# Fitting an antibody to an ArsR-type helix-turn-helix protein

Our target was a bacterial protein containing an ArsR-type helix-turn-helix domain, a fold common in transcriptional regulators. The site was a mostly helical surface with adjoining loops, and the binder was an antibody Fv with a heavy chain (HC) and a light chain (LC).

The target sequence: MDSSHAVRALSALSQETRLAVFRLLVRAGSEGLAAGRIAEALGVALPTLSFHLKELAQAGLVTSRAQSRFVIYTADYDQMSALLGFLTENCCRGIAAADPATDACCEPVGACEGTPS

The starting Fv: VH: DVQLQESGPSLVKPSQTLSLTCSVTGDSISDGDWSWIRKFPGNRLEYMGFVTFSGKTNYNPSLKSRISITRDTSKNQYYLDLNSVTTEDTATYYCANQTLEYWGQGTLVTVSA VL: DIVLTQSPATLSVTPGNSVSLSCRASQSVEKFLHWYQQKSHESPRLLIKYADELESGIPSRFSGSGSGTDFTLSINSVETEDFGMYFCQQVGGLPFTFGGGTKLEIK

Folding the sequences together gives this model.
């Protein structure tokens, strides 16, 4: 994931309803949810939700599929993982990255365990 | 395509209940959210409320004590009941999906003694 | 309730000319504003959703702009079929509310 993708994803998530939608879909898993179920769960009017789902989809954070007469929305877990990896890459806790040991600490998420995010 | 059609009386007496039916074809009402809107003489539109795919309702607070929206999924119909009507409830009543892409043709209801 | 004020109330135009219709909200509705056309004896027809998204099947001479409290519907090169009432609707907060309408008529 490059910087421009990360900025688009973060911009899409920087809204209370879109953040709540994304977190709900992460919890729903690969089964996903129809827009009406998301709207009821969050207490959001369907026209407002439909706009936010489109914004999340355009940012690559949510995908949709047709299932019978419904459109089912799911969180894009690969995109979520890529964003988290981008944000945490090179977490060296400083600028002394020339040391091989500190370079090992700058690996993707998990390699920097115990470091505050 | 989804089609909606209002039906019911065109004349209701004051203090009675106004009851309308919306018949939906081309989609199942259990797959969407469904609204009632009315247009007063003088072109003022009012969003009255909706019923969700699961049967939950949300009403305009100005109508909450008088309005009921219900549905019968076996008939693919949903209903408006407006209690204790006055002449100020004279309007053209529309059914529509909640996102308002599909509207019925509208039915004029006159409240008069 | 969020009040939508449309201006002008009536707009007279010669076919072929361009016009702009105004809708102002009493508080921010972000992009959550729709535009409808209603001709005599017809139901409302959705033209623009979310301030600037043209609805499928609507001619490209229609466009919308704005965000927050100030919104504009533009009709480029008005055609005779465009005469009628135009309403804005906010969908940012319940209850949803409509503007009072603008009548577009032949000059």
């Amino acid at each position: 994931m490059d910087s421009s993708h990360a900025v688009r994803a973060l911009s899409a998530l920087s809204q209370e309803t879109r953040l709540a939608v994304f977190r709900l879909l992460v919890r729903a898993g690969s089964e996903g949810l129809a827009a009406g179920r998301i709207a009821e769960a969050l207490g959001v009017a369907l026209p407002t939700l439909s706009f936010h789902l489109k914004e999340l989809a355009q940012a690559g954070l949510v995908t949709s599929r047709a299932q019978s007469r419904f459109v089912i929305y799911t969180a894009d877990y690969d995109q979520m993982s890529a964003l988290l990896g981008f944000l945490t890459e090179n977490c060296c806790r400083g600028i002394a990255a020339a040391d091989p040991a500190t370079d090992a600490c700058c690996e993707p998420v998990g390699a920097c365990e115990g470091t505050p995010s | 395509d989804v089609q909606l059609q209002e039906s019911g009386p065109s004349l209701v007496k004051p203090s009675q209940t106004l009851s309308l039916t919306c018949s939906v074809t081309g989609d199942s009402i259990s797959d969407g959210d469904w609204s009632w809107i009315r247009k007063f003489p003088g072109n003022r539109l009012e969003y009255m409320g909706f019923v969700t795919f699961s049967g939950k309702t949300n009403y305009n607070p100005s109508l909450k004590s008088r309005i009921s929206i219900t549905r019968d999924t076996s008939k693919n119909q949903y209903y408006l009941d407006l209690n204790s009507v006055t002449t100020e409830d004279t309007a053209t009543y529309y059914c529509a999906n909640q996102t308002l892409e599909y509207w019925g043709q509208g039915t004029l209801v006159t409240v008069s003694a | 309730d969020i009040v939508l004020t449309q201006s002008p109330a009536t707009l007279s135009v010669t076919p072929g000319n361009s016009v702009s219709l105004s809708c102002r909200a009493s508080q921010s509705v972000e992009k959550f504003l729709h535009w409808y056309q209603q001709k005599s004896h017809e139901s409302p027809r959705l033209l623009i959703k979310y301030a600037d998204e043209l609805e499928s099947g609507i001619p490209s001479r229609f466009s919308g702009s704005g965000s927050g409290t100030d919104f504009t519907l533009s009709i480029n090169s008005v055609e005779t079929e465009d005469f009628g009432m135009y309403f804005c609707q906010q969908v940012g907060g319940l209850p949803f509310t409509f503007g009072g309408g603008t009548k577009l008529e032949i000059k």

Residues were numbered sequentially along each chain, without an antibody numbering scheme. Nothing here was measured: the structures were generated by a model, and effects on binding were predicted from them.

At the outset, the HC faced target Gly36, Arg37 and Glu40 and reached Arg69 and Phe70. The LC covered target Ala45, Pro47, Thr48 and Phe51, with a salt bridge to Lys54. Each candidate was made from, and compared with, the best design so far, which I will call the parent.

## Around target Leu46 and Thr48

We began with HC G32N + LC G92N. HC Gly32 had no steady contact with the target, and LC Gly92 only grazed target Thr48. Computed binding went down, and the starting design remained the parent. The complex could not be modelled with confidence, so no contacts explained the loss. Either glycine may have allowed a loop shape that asparagine disturbed.

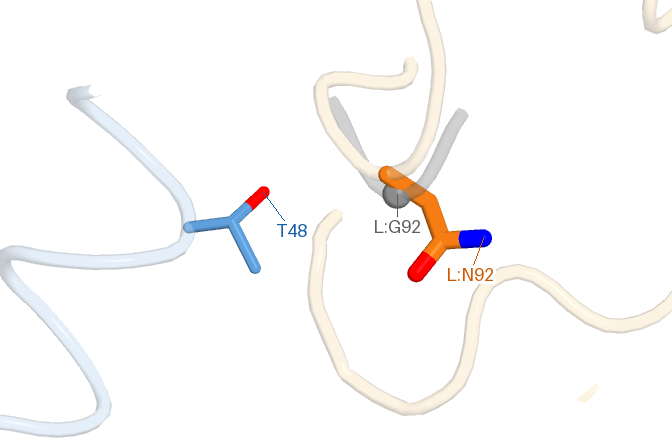
LC G92N is shown near target Thr48, with the old side chain in gray, the new one in orange and the target in blue. These views use one predicted model apiece and draw its polar contacts as dashes; only those that persist from model to model count as bonds in the text.

Next came HC D33Y, replacing an aspartate that just brushed target Leu46. This was predicted to boost binding, and the candidate became the parent. The tyrosine packed against target Gly36 and Leu46. A broad ring probably suited this surface better than a short, charged side chain, which is costly to strip of water.

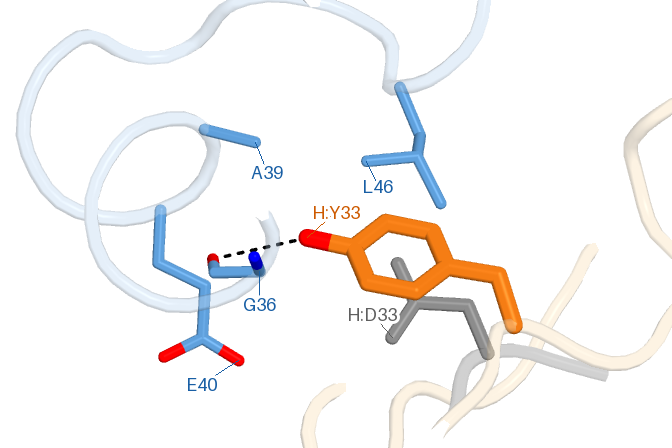
HC D33Y is shown with target Gly36, Ala39, Glu40 and Leu46.

## The surface around target Pro47 and Phe51

LC Y50K replaced a tyrosine that lay against target Pro47 and Phe51 and hydrogen-bonded to the Pro47 backbone. It was computed to be strongly unfavorable and was dropped. No reliable pose emerged, but a flexible, charged lysine would plausibly be a poor substitute for a flat ring against two nonpolar residues.

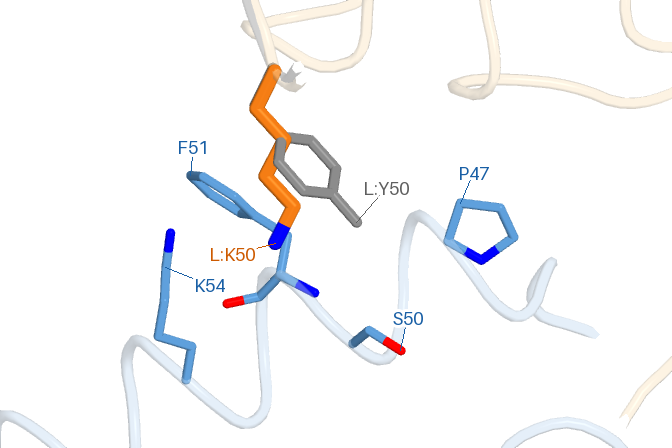
LC Y50K is laid onto the parent's pose beside target Pro47, Ser50, Phe51 and Lys54.

LC Y50L + LC F96Y changed that same tyrosine together with a phenylalanine resting on target Ala45 and Pro47. Computed binding fell sharply, so the parent stayed. The new contacts were uncertain. Leucine could not have supplied the tyrosine's hydrogen bond, and the hydroxyl added at LC 96 may have fitted badly, but the two effects could not be separated.

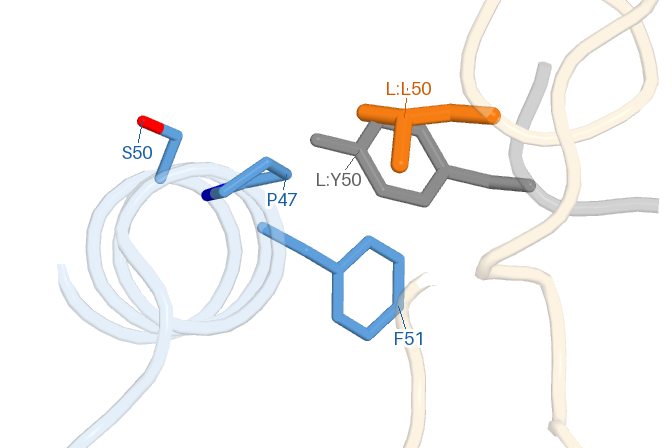
LC Y50L is shown with target Pro47, Ser50 and Phe51.

LC V91A shortened a valine that packed against target Pro47 while its backbone hydrogen-bonded to Thr48. This was predicted to diminish binding greatly, and the parent kept its valine. The model gave no trustworthy arrangement, though the lost methyl groups may have been needed against the proline in this parent.

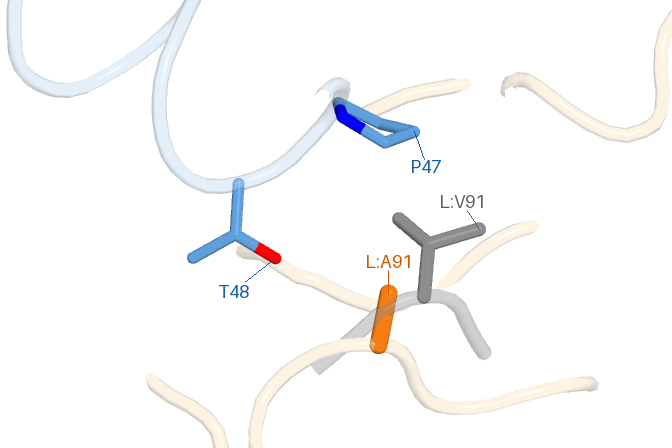
LC V91A is shown beside target Pro47 and Thr48.

HC Q98N trimmed one methylene from a glutamine that touched target Leu46 and Pro47 and hydrogen-bonded to the Leu46 backbone. The replacement was computed to be unfavorable, leaving the parent unchanged. Without a dependable structure, I can only suggest that the shorter amide reached its partner less well in this setting.

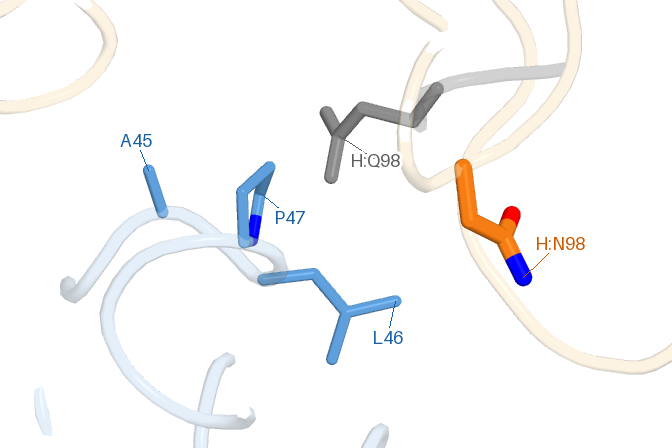
HC Q98N is shown with target Ala45, Leu46 and Pro47.

LC F32Y + LC L94N altered a phenylalanine lying against target Thr48 and Phe51 and a leucine with no steady target contact. Computed binding went far down, and neither replacement was kept. The binding geometry was unresolved. Both changes added polarity, which might have hurt packing at the interface or within the antibody's own loops.

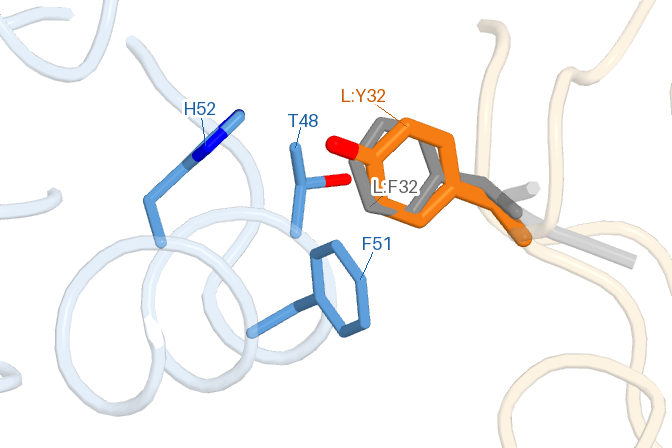
LC F32Y is shown near target Thr48, Phe51 and His52.

HC S54R + LC Y50F involved two hydrogen bonds, from the serine to target Glu40 and from the tyrosine to the backbone of target Pro47. The pair was predicted to diminish binding severely and was set aside, with no convincing placement on the target. Phenylalanine lacked the bonding hydroxyl, while arginine may have been too bulky despite the nearby negative charge. Either could have been responsible.

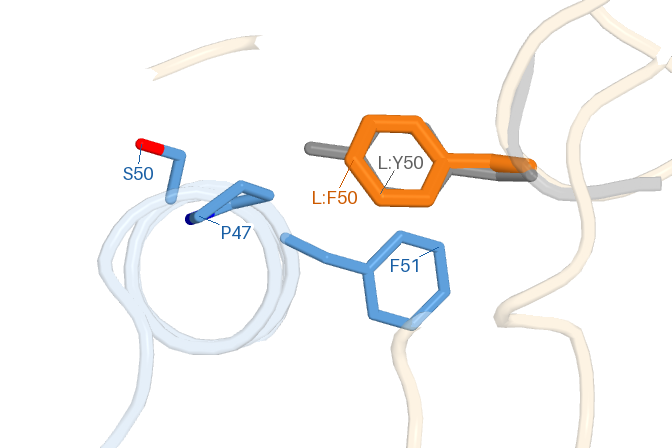
LC Y50F is shown with target Pro47, Ser50 and Phe51.

## Where the two chains met the target

HC Q98N + LC F32L combined a change to the glutamine on target Leu46 and Pro47 with one to the phenylalanine on Thr48 and Phe51. Computed binding went up, and both replacements passed into the new parent.

HC Asn98 only skimmed Leu46 and Pro47, while LC Leu32 still packed against Thr48 and Phe51. LC Glu30 gained a salt bridge to target Arg18, and both it and LC Lys31 settled against Phe51. Meanwhile, HC Asp31 lost its packing on target Phe70, as did HC Tyr33 on Gly36. Recall that HC Q98N alone had been unfavorable in the same parent. The leucine therefore made the difference alongside Asn98, perhaps by letting its loop approach more closely.

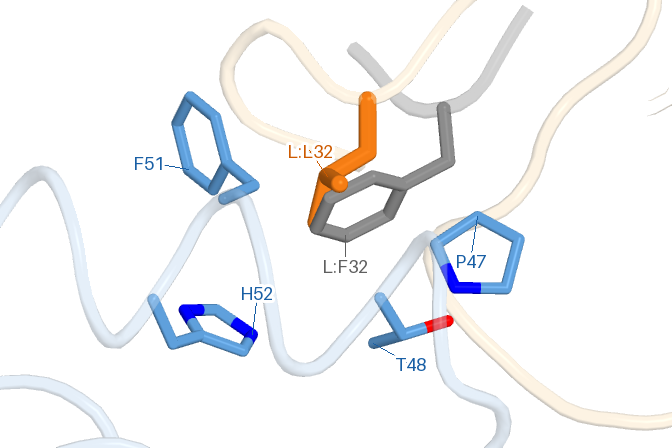
LC F32L is shown with target Pro47, Thr48, Phe51 and His52.

HC N98K + LC L32V revisited those positions, with the asparagine lightly touching target Leu46 and Pro47 and the leucine against Thr48 and Phe51. This candidate was computed to be highly unfavorable and went no further. Its pose was too uncertain to interpret. Lysine may have brought charge into a nonpolar spot, or valine may have been too short.

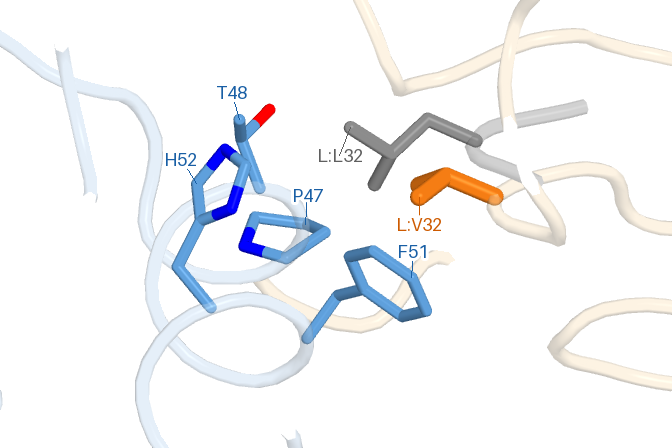
LC L32V is shown with target Pro47, Thr48, Phe51 and His52.

Then came LC V91A + LC G92A. In this parent, the valine made only its backbone hydrogen bond to target Thr48, which the glycine grazed. The pair was predicted to boost binding and was carried forward.

Both alanines preserved those contacts, and the gains appeared on the other chain. HC Tyr33 hydrogen-bonded to the target Gly36 backbone and packed against Ala39, and HC Asn98 hydrogen-bonded to the Leu46 backbone. Why did this differ from LC V91A alone? The valine no longer packed against Pro47, so trimming it may have cost little and let the Fv resettle. The second alanine could also have mattered.

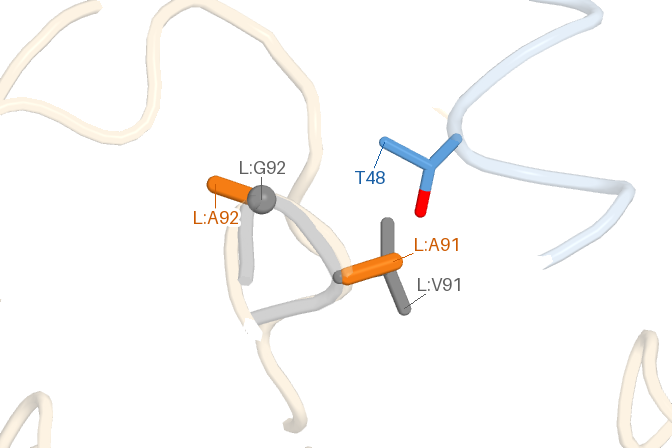
LC V91A + LC G92A is shown beside target Thr48.

HC T99Y + LC V29I replaced a threonine resting on target Pro47 and a valine without steady target contact. The result was computed to be favorable, giving a new parent. HC Tyr99 covered target Leu46 and Pro47 and hydrogen-bonded to Ser50, while LC Ile29 still made no steady contact. HC Tyr33 regained its packing on Gly36, and LC Leu32 lost its packing on Thr48. The new tyrosine's reach offered a plausible explanation, although an indirect effect of the isoleucine could not be excluded.

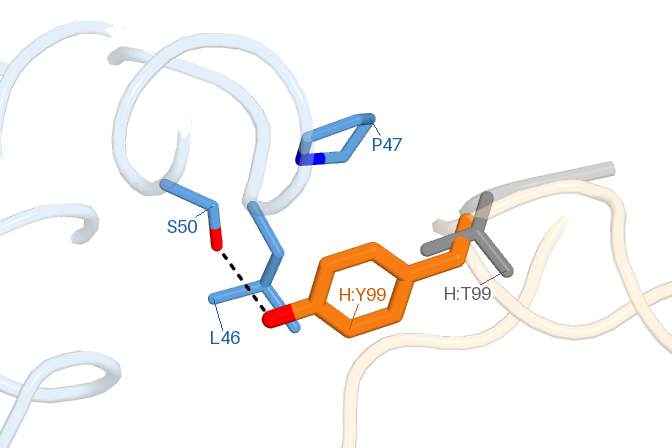
HC T99Y is shown with target Leu46, Pro47 and Ser50.

## The Gly36 helix and its adjoining loop

LC L94V shortened a leucine that by now lay against target Val44. Computed binding was essentially unchanged, and the parent was retained. The valine made only glancing contact with target Gly43 and Ala45, suggesting that the packing on Val44 contributed little.

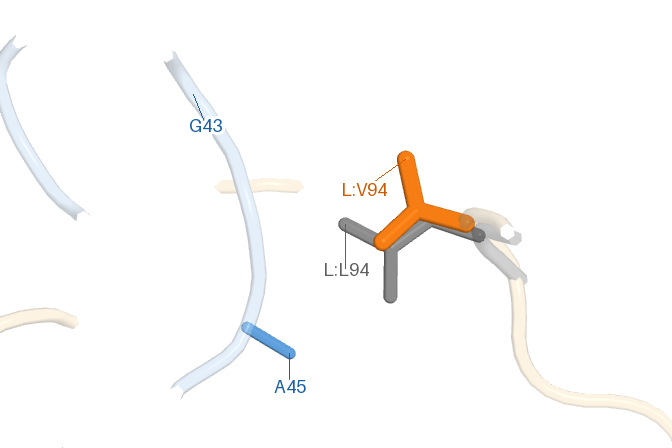
LC L94V is shown near target Gly43 and Ala45.

HC F53G + LC A92I exchanged a phenylalanine packed against target Gly36 and Arg37 and an alanine that brushed Thr48. Computed binding dropped steeply, and the candidate was discarded. No well-defined complex was obtained. Losing the ring may have left a gap, or the branched isoleucine may have crowded Thr48.

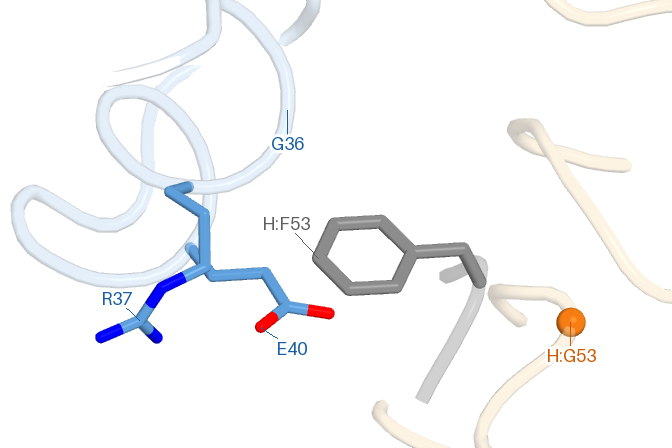
HC F53G is shown with target Gly36, Arg37 and Glu40.

HC Y33K replaced the tyrosine that now touched target Gly36, Ala39 and Leu46 and hydrogen-bonded to the backbones of Gly36 and Glu40. It was predicted to diminish binding greatly, so the tyrosine stayed. Lysine still packed against Leu46 and found a hydrogen bond to the Val44 backbone, but gave up the other contacts. LC Leu32 gained packing on target Thr48 and LC Leu94 on Ala45, while HC Phe50 lost its packing on Ala45. Since tyrosine outperformed both aspartate and lysine, this spot probably favored a neutral, hydrogen-bonding ring over either charge.

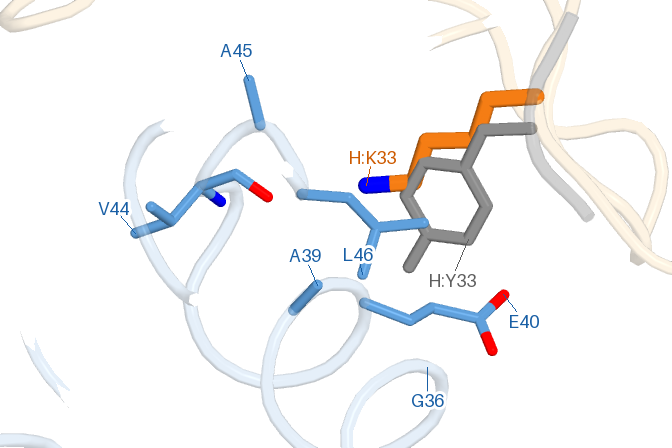
HC Y33K is shown with target Gly36, Ala39, Glu40, Val44, Ala45 and Leu46.

## The whole interface

The best design carried HC D33Y + Q98N + T99Y and LC V29I + F32L + V91A + G92A. Its interface was modelled with confidence, and its predicted binding was far better than that of the starting Fv.

Its sequence: VH: DVQLQESGPSLVKPSQTLSLTCSVTGDSISDGYWSWIRKFPGNRLEYMGFVTFSGKTNYNPSLKSRISITRDTSKNQYYLDLNSVTTEDTATYYCANNYLEYWGQGTLVTVSA VL: DIVLTQSPATLSVTPGNSVSLSCRASQSIEKLLHWYQQKSHESPRLLIKYADELESGIPSRFSGSGSGTDFTLSINSVETEDFGMYFCQQAAGLPFTFGGGTKLEIK

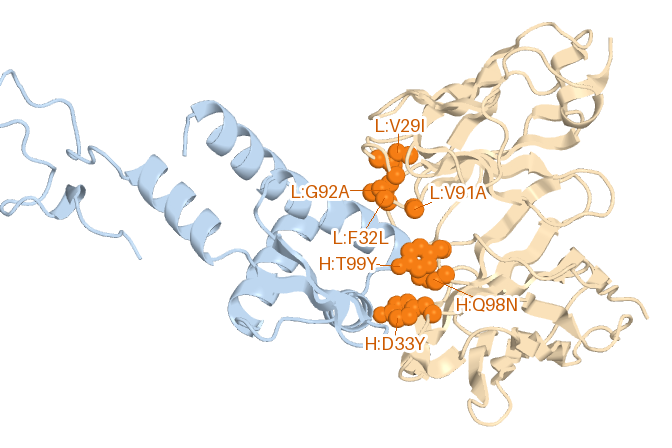
The whole complex is shown with the target in pale blue, the binder in pale orange and the side chains that differ from the start as orange spheres.

So what did this target want? The predictions favored tyrosines that both packed and hydrogen-bonded: HC Tyr33 against target Gly36, Ala39 and Leu46, HC Tyr99 against Leu46, Pro47 and Ser50, and LC Tyr50 against Pro47 and Phe51. HC Phe53 and LC Phe96 added nonpolar cover, though neither was varied alone. Around them, the small hydroxyl side chains of HC Thr52 and Ser54 met target Glu40, while acidic HC Asp31, LC Glu30 and LC Glu53 paired with target Arg69, Arg18 and Lys54, respectively.

Between the rings, the predictions favored compact residues in combination: leucine at LC 32, asparagine at HC 98 and alanines at LC 91 and 92. They argued against lysine at HC 33 or LC 50, and against shortening HC 98 or LC 91 alone while those side chains were still packed against the target.